Designing a minibinder for a Bacillaceae PilZ domain-containing protein

The site on this target, a PilZ domain-containing protein from Bacillaceae, mixes grease with charge. Isoleucines, a leucine and a proline lie across its strands and loops, and the same loops carry acidic and basic side chains. The chemical problem is to fit one surface to both kinds of residue. Every structure and outcome here is a computer prediction, with no laboratory measurement behind it.

Target sequence: MRFKRQEAFRYQFGQPLPCTFRIVRIDNKEIESDKGAAEIHDISPRGMRIKTSLDIPPRPRDIQIEVTFMLNDVEFSFIGTLVWQRKTTGDYYYGLQLLLSFQQEEILIREIKRYAVLHNSRQRP

Starting 65-residue binder: MEAEEFLNLSKEEREKFFKKLAEEMEKKGKDTSDVKIFYLIFRGPKNSEFQKKIYEWFMKEIEKQ

Computed backbone of the complex, before any changes:
């Protein structure tokens, strides 16, 4: 029995993880954009929550971004769709819905578990 | 502004262009979301055929408002 398939696996970083991102699609149009800096606050195979100073309105257009980060010296690059935006003082939080392959999900979960052991971070089921 | 003229602008000049465009749209009660996204795509002074095509596309989208 693999409880991971039946539960929302989500890891909260004790210290937000640095990442970069770029816009790769607006509606049905492929885009090249400069990279922006952000921080990953939590992550699962289904989504992530990031913080950046950049204002990227998730409506009315459908916006896809590519997020690149290092976890345990393994580089990940995921495509996600912006779902929501929340303004804070000087910054914005974004919820992303991720599009992971089976292999990407397996590697991500493996590396999150390794990271959690090394950093003693609490995992949210 | 025509695509060729825009693509020859420096980073700072592009920033001024987008700020002015957003201000003009706000004065008319228009949504500035596309201008914000467009700025993020064109933050650097990159000049290419791809950027020309994207600029022309976005200007048409903004004009539809």
């Amino acid at each position: 029995m693999r409880f991971k398939r039946q539960e929302a696996f989500r890891y909260q970083f004790g210290q937000p993880l640095p990442c970069t991102f770029r816009i790769v699609r607006i509606d049905n149009k492929e885009i090249e954009s400069d990279k922006g800096a952000a921080e990953i606050h939590d992550i699962s195979p289904r989504g992530m929550r990031i913080k950046t100073s950049l204002d990227i309105p998730p409506r009315p257009r459908d916006i896809q971004i590519e997020v690149t980060f290092m976890l345990n010296d393994v580089e990940f690059s995921f495509i996600g769709t912006l779902v929501w935006q929340r303004k804070t003082t000087g910054d914005y939080y974004y919820g992303l819905q991720l599009l992971l392959s089976f292999q990407q999900e397996e590697i991500l979960i493996r590396e999150i578990k390794r990271y959690a052991v090394l950093h003693n971070s609490r995992q949210r089921p | 502004m025509e695509a060729e003229e825009f693509l020859n602008l420096s980073k700072e000049e592009r920033e001024k262009f987008f700020k002015k465009l957003a201000e003009e749209m706000e004065k008319k009660g228009k949504d500035t979301s596309d201008v914000k996204i467009f700025y993020l795509i064109f933050r650097g002074p990159k000049n290419s055929e791809f950027q020309k095509k994207i600029y022309e596309w976005f200007m048409k989208e903004i004009e539809k408002q």

The starting binder meets the target with helices 3 and 4. Its Ile37, Leu40, Ile41, Phe50, Ile54 and Trp57 cover a patch that includes target Ile23, Ile26, Ile31, Ile56 and Ile63. Binder Lys36 forms a salt bridge with target Asp55, while binder Asp34 and Glu61 both pair with target Arg61. Each variant is built on, and compared with, the current lead: the best design so far, initially this one.

Variant 1. With R43Y, predicted binding moves downward from the current lead. Binder Arg43, on helix 3, only grazes target Asp34, Lys35 and Leu54, and the tyrosine variant has no reliable docked structure. A flexible, positive side chain may suit this partly polar spot better than a ring. The swap is dropped.

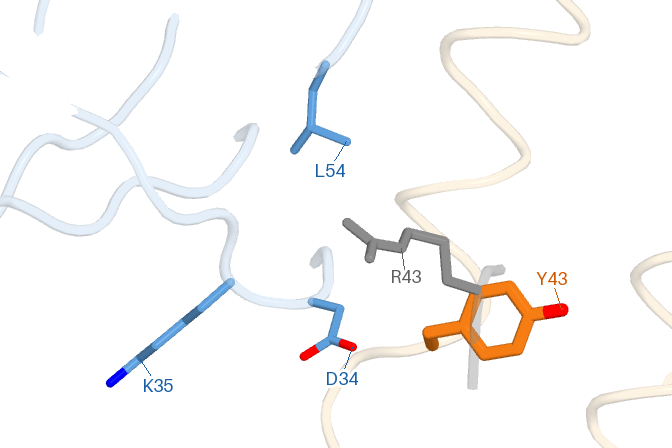
R43Y near target Asp34, Lys35 and Leu54, with the old side chain gray, the new one orange and target residues blue. The close-ups each come from a single predicted structure, whose polar contacts are dashed; the text counts only contacts that most of the models share.

Variant 2. For E61Q, the modelled strength of binding stays about the same. On helix 4, glutamine still rests against target Arg61 but gives up the salt bridge, and binder Leu40 loses touch with target Leu54. The charge at binder position 61 therefore seems dispensable when shape and polarity are preserved. The lead keeps glutamate.

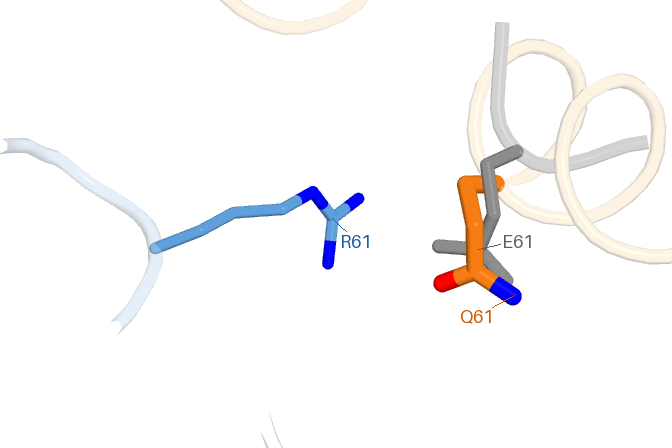
E61Q beside target Arg61.

Variant 3. After I37E, the binder is expected to hold the target far more loosely. Binder Ile37 reaches from helix 3 to target Ile26, Pro57 and Ile63, whereas the variant cannot be placed with confidence. The likely cost is stripping water from a carboxylate among nonpolar neighbours that offer nothing in return. Isoleucine stays.

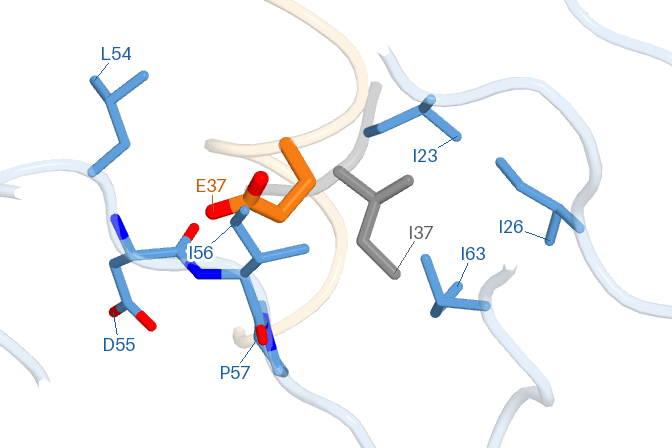
I37E laid onto the earlier design's pose, with target Ile23, Ile26, Leu54, Asp55, Ile56, Pro57 and Ile63.

Variant 4. Set against the current lead, F58Y is predicted to be worse. Binder Phe58, on helix 4, has no consistent target contact, yet adding a hydroxyl leaves the docking uncertain. The contacts do not explain the loss, and the swap is discarded.

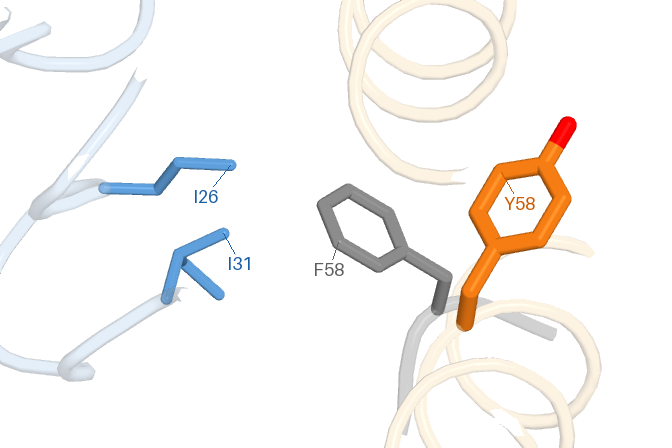
F58Y with target Ile26 and Ile31.

Variant 5. After D31E, R43D and F58Q together, the computed affinity is lower. In the lead, loop residue Asp31 brushes target Pro60, Arg43 lightly meets target Asp34, Lys35 and Leu54, and Phe58 has no lasting contact. The variant yields no dependable complex. An acid at position 43 might repel target Asp34, but no single swap can be blamed. None is kept.

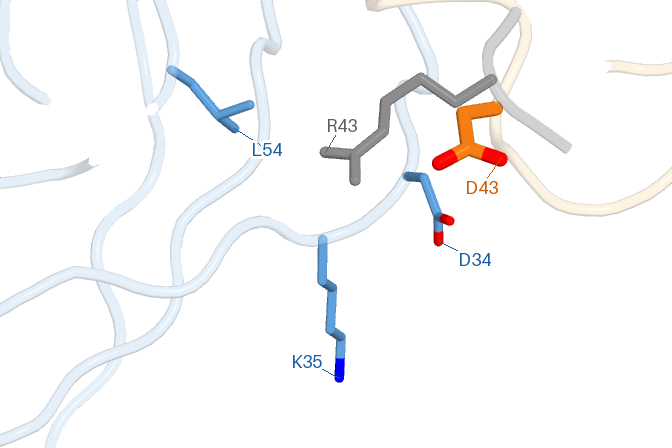
R43D with target Asp34, Lys35 and Leu54.

Variant 6. With I37L, I41Y and F50Y, predicted recognition of the target is poorer. All three replace nonpolar contacts: binder Ile37 with target Ile26, Pro57 and Ile63, binder Ile41 with target Ile31, and binder Phe50 with target Ile31 and Glu32. How the variant sits is unresolved. Two tyrosines may crowd target Ile31, though the effects cannot be separated. The lead is unchanged.

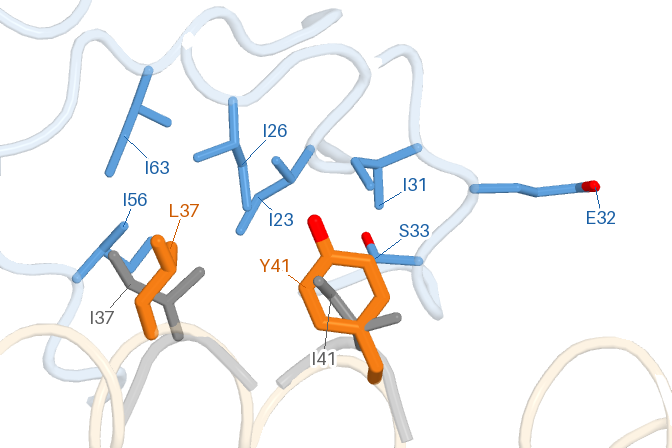
I37L and I41Y among target Ile23, Ile26, Ile31, Glu32, Ser33, Ile56 and Ile63.

Variant 7. With I41E, modelled binding moves sharply downward. Binder Ile41, on helix 3, lies against target Ile31, and the glutamate variant finds no convincing fit. As at position 37, one helical turn away, a charge probably sits badly against hydrocarbon. The swap is dropped.

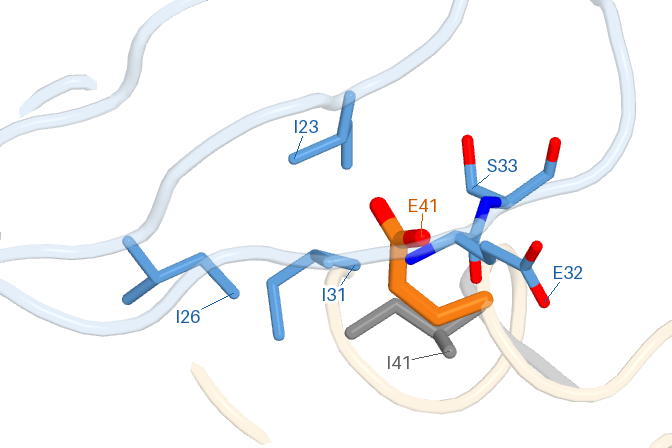
I41E laid onto the earlier design's pose, with target Ile23, Ile26, Ile31, Glu32 and Ser33.

Variant 8. For F50L, the predicted strength of binding grows. On helix 4, phenylalanine touches target Ile31 and Glu32, while leucine keeps only Glu32. Binder Ile54 also loses its contact with target Lys29. These losses do not explain a gain, although a smaller side chain might let the target loop settle more comfortably. This becomes the current lead.

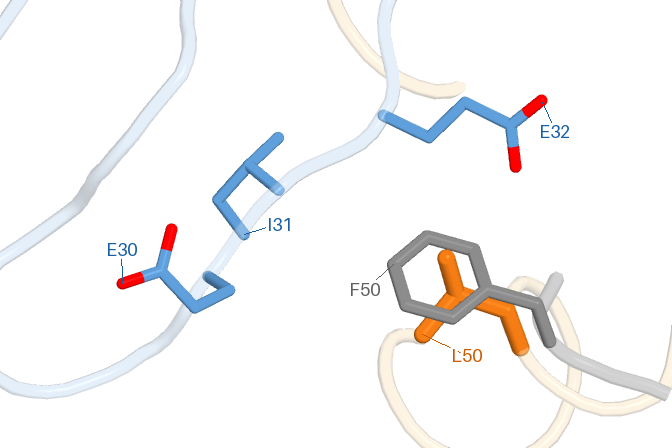
F50L beside target Glu30, Ile31 and Glu32.

Variant 9. After K36E, the binder's expected grip is much looser. Binder Lys36, on helix 3, pairs with target Asp55 and leans on Pro57, and the variant has no trustworthy placement. Reversing the charge probably turns attraction to Asp55 into repulsion. Lysine stays.

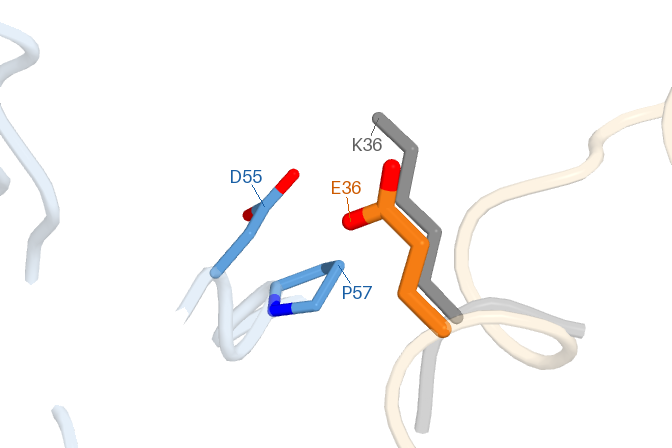
K36E laid onto the earlier design's pose, with target Asp55 and Pro57.

Variant 10. Compared with the current lead, E61Y is computed to be far worse. Binder Glu61 lies along target Arg61 and pairs with its charge, but with tyrosine no clear binding arrangement emerges. Since neutral glutamine is tolerated here, the ring's bulk or shape is a likelier cause than the missing charge. The swap is discarded.

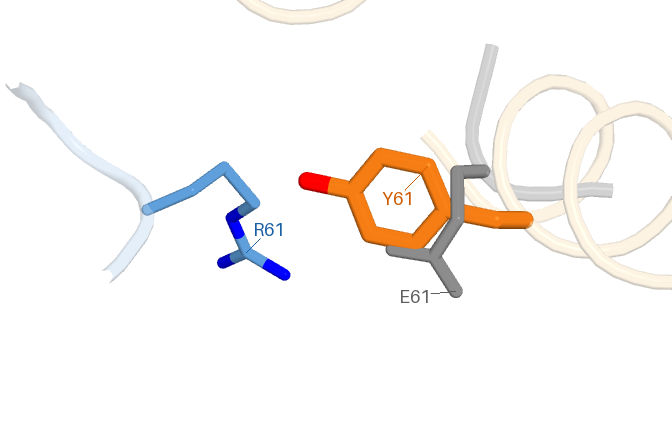
E61Y beside target Arg61.

Variant 11. After T32I, the predicted affinity is higher. Binder position 32 lies in the loop just before helix 3, and neither threonine nor isoleucine makes steady contact with the target. An effect on the binder's own loop is possible, but the contacts give no explanation. T32I joins F50L in the current lead.

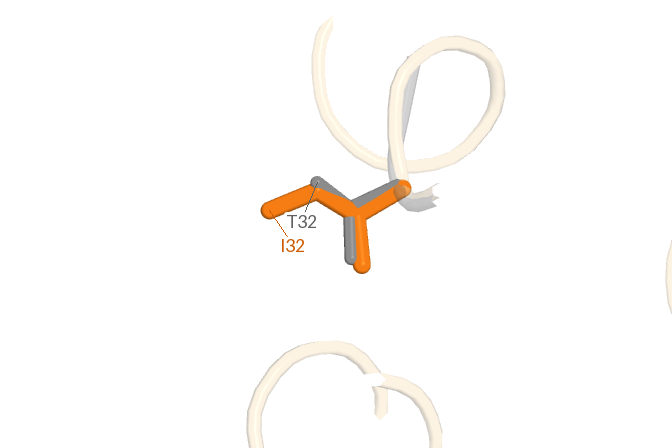
T32I, with no target residue close enough to draw.

Variant 12. With D34W, S48N and L50W, modelled recognition is far poorer. Binder Trp34 trades a salt bridge to target Arg61 for packing against Ile26 and Arg61. Binder Asn48 loses the loop serine's hydrogen bond to target Glu32, and binder Trp50 touches target Ile31 as well as Glu32. Elsewhere, binder Leu40 gains target Ser33, but Lys36 and Ile37 both lose target Pro57, and Ile37 also loses target Ile26. The large rings may displace helix 3 while polar bonds are given up, though the blame cannot be divided. All three are dropped.

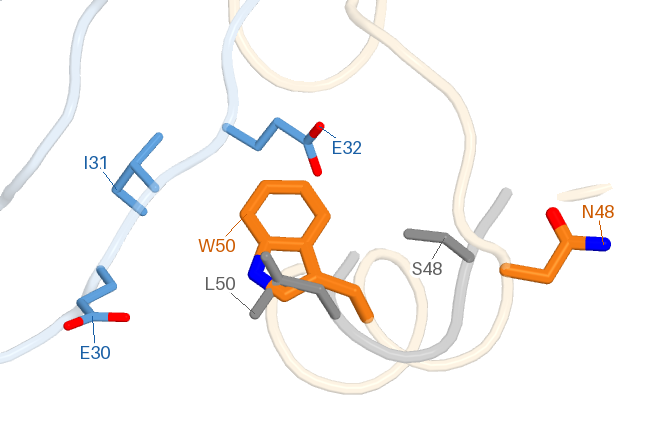
L50W and S48N with target Glu30, Ile31 and Glu32.

Variant 13. With I41V, computed binding moves upward. Valine keeps the contact with target Ile31, and binder Phe38 now reaches target Ile26. Trimming one carbon may let helix 3 seat better while preserving the nonpolar character that glutamate lacks. The swap enters the current lead.

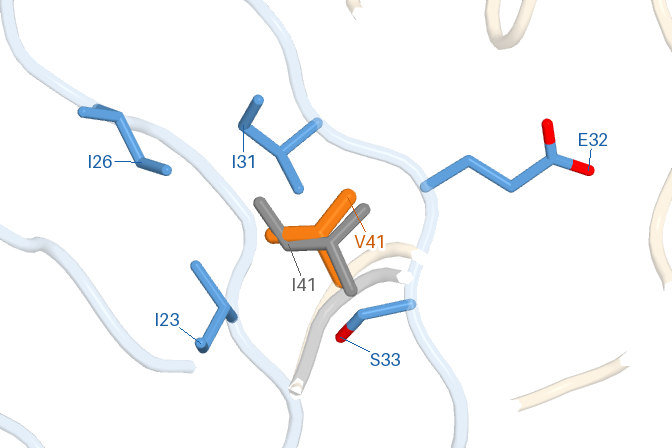
I41V among target Ile23, Ile26, Ile31, Glu32 and Ser33.

Variant 14. For F17Y, the expected strength of binding holds roughly level. Neither ring, on helix 2, steadily touches the target. Binder Arg43 gains a hydrogen bond to the backbone of target Lys35, and binder Leu50 picks up contact with target Glu32, but without evident benefit. Phenylalanine stays.

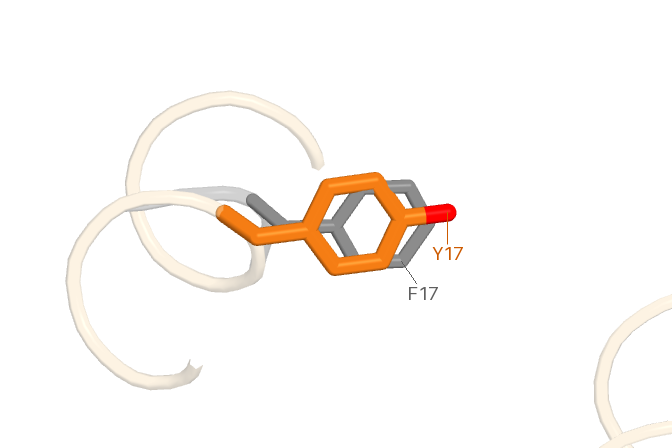
F17Y, with no target residue near enough to show.

Variant 15. After Q51Y, the binder is predicted to hold on far more loosely. Binder Gln51, on helix 4, hydrogen-bonds to the backbone of target Glu32, and so does tyrosine, so the contacts leave the drop unexplained. Making that bond with a longer, stiffer side chain could strain the fit. The swap is not kept.

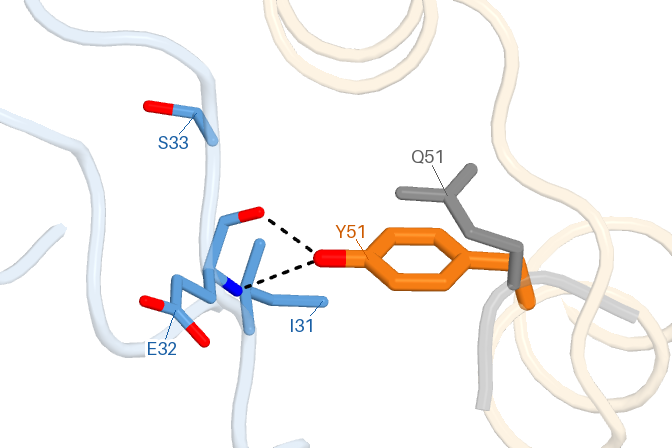
Q51Y beside target Ile31, Glu32 and Ser33.

Variant 16. The combination of K27E, I37L and Y55F is modelled as better than the current lead. Binder positions 27, on helix 2, and 55, on helix 4, have no steady target contact before or after. Leu37 keeps target Ile26, Arg61 and Ile63 but lets go of Pro57. Binder Lys46 gains target Ser33, binder Leu50 gains target Glu30, and binder Lys36 loses its packing against target Asp55. No swap can take sole credit. I37L also appears in the poorer variant 6, so leucine seems acceptable here without being a proven gain. All three are carried forward.

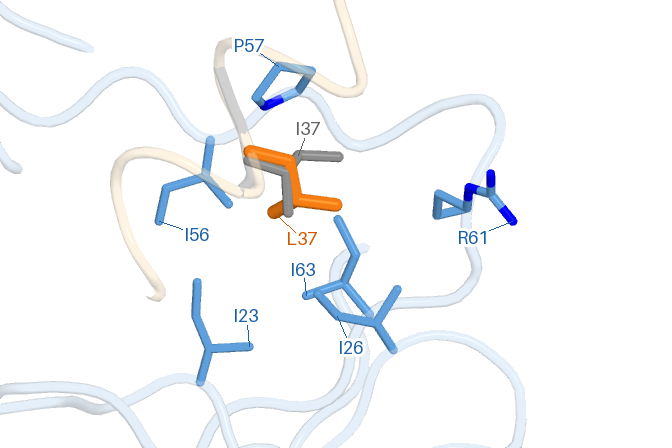
I37L among target Ile23, Ile26, Ile56, Pro57, Arg61 and Ile63.

Variant 17. After K46R, the computed affinity is about the same. In this binder loop, arginine preserves lysine's salt bridge to target Asp34 and its contacts with Glu32 and Ser33, losing only the packing against Asp34. Either positive side chain appears to serve, and the lead retains lysine.

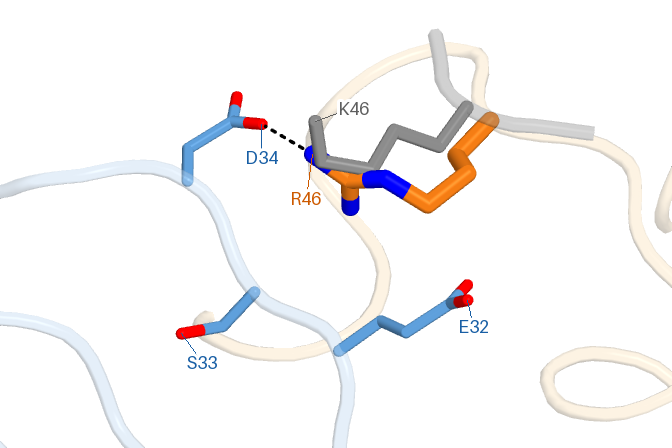
K46R with target Glu32, Ser33 and Asp34.

Variant 18. With L40I, predicted recognition roughly equals that of the current lead. This helix 3 position stays against target Ile23 and exchanges target Ile56 for Leu54. One nonpolar contact plausibly makes up for the other. Leucine stays.

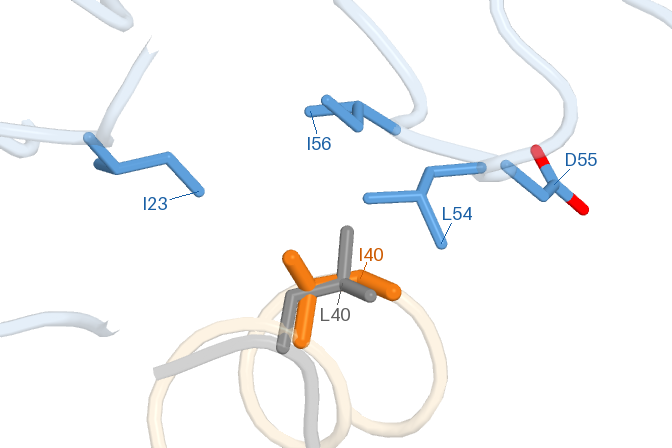
L40I with target Ile23, Leu54, Asp55 and Ile56.

Variant 19. With S33Y, D34Y and S48H, modelled binding moves steeply downward. In the lead, Ser33 on helix 3 touches target Pro57, Asp34 pairs with target Arg61, and Ser48 hydrogen-bonds to target Glu32. The variant cannot be docked reliably. As in variant 12, larger side chains at positions 34 and 48 may disrupt useful polar bonds, but neither position is tested alone. None of the swaps is kept.

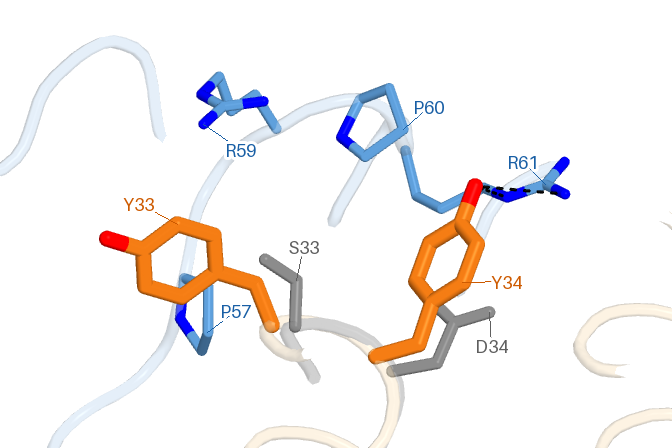
S33Y and D34Y with target Pro57, Arg59, Pro60 and Arg61.

The best design overall is variant 16, which carries K27E, T32I, I37L, I41V, F50L and Y55F and is predicted to bind far better than the start, with a confidently modelled interface.

Final sequence: MEAEEFLNLSKEEREKFFKKLAEEMEEKGKDISDVKLFYLVFRGPKNSELQKKIFEWFMKEIEKQ

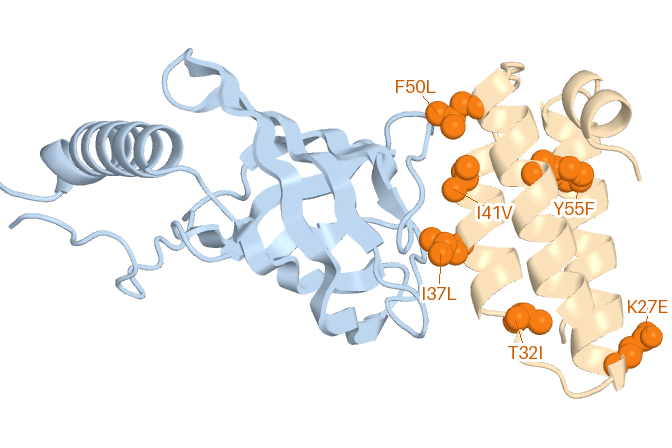
The whole final complex, with the target pale blue, the binder pale orange and side chains that differ from the start as orange spheres.

For this target, the predictions favor a nonpolar centre built from modestly sized side chains. On helix 3, that means leucine or isoleucine at 37 against target Ile26 and Ile63, either of them at 40 against target Ile23, and valine at 41 against target Ile31. On helix 4, leucine is preferred to phenylalanine at 50. Binder Phe38, Ile54 and Trp57 complete the cover of target Ile26 and Ile31, though no swap tests them.

Around that centre, the predictions favor matched charges and compact polar groups: lysine at binder position 36 for target Asp55, lysine or arginine at 46 for target Asp34, glutamate or glutamine at 61 for target Arg61, and glutamine at 51 for the backbone of target Glu32. Binder Arg43, beside target Lys35 and Leu54, is worth keeping. So are binder Ser33, Asp34 and Ser48, on the weaker evidence of combined swaps. Away from direct contact, binder Ile32 and Phe58 are preferred for reasons that remain unclear. The changes to avoid, by these predictions, are acids at 36, 37 or 41 and tyrosine at 43, 51, 58 or 61.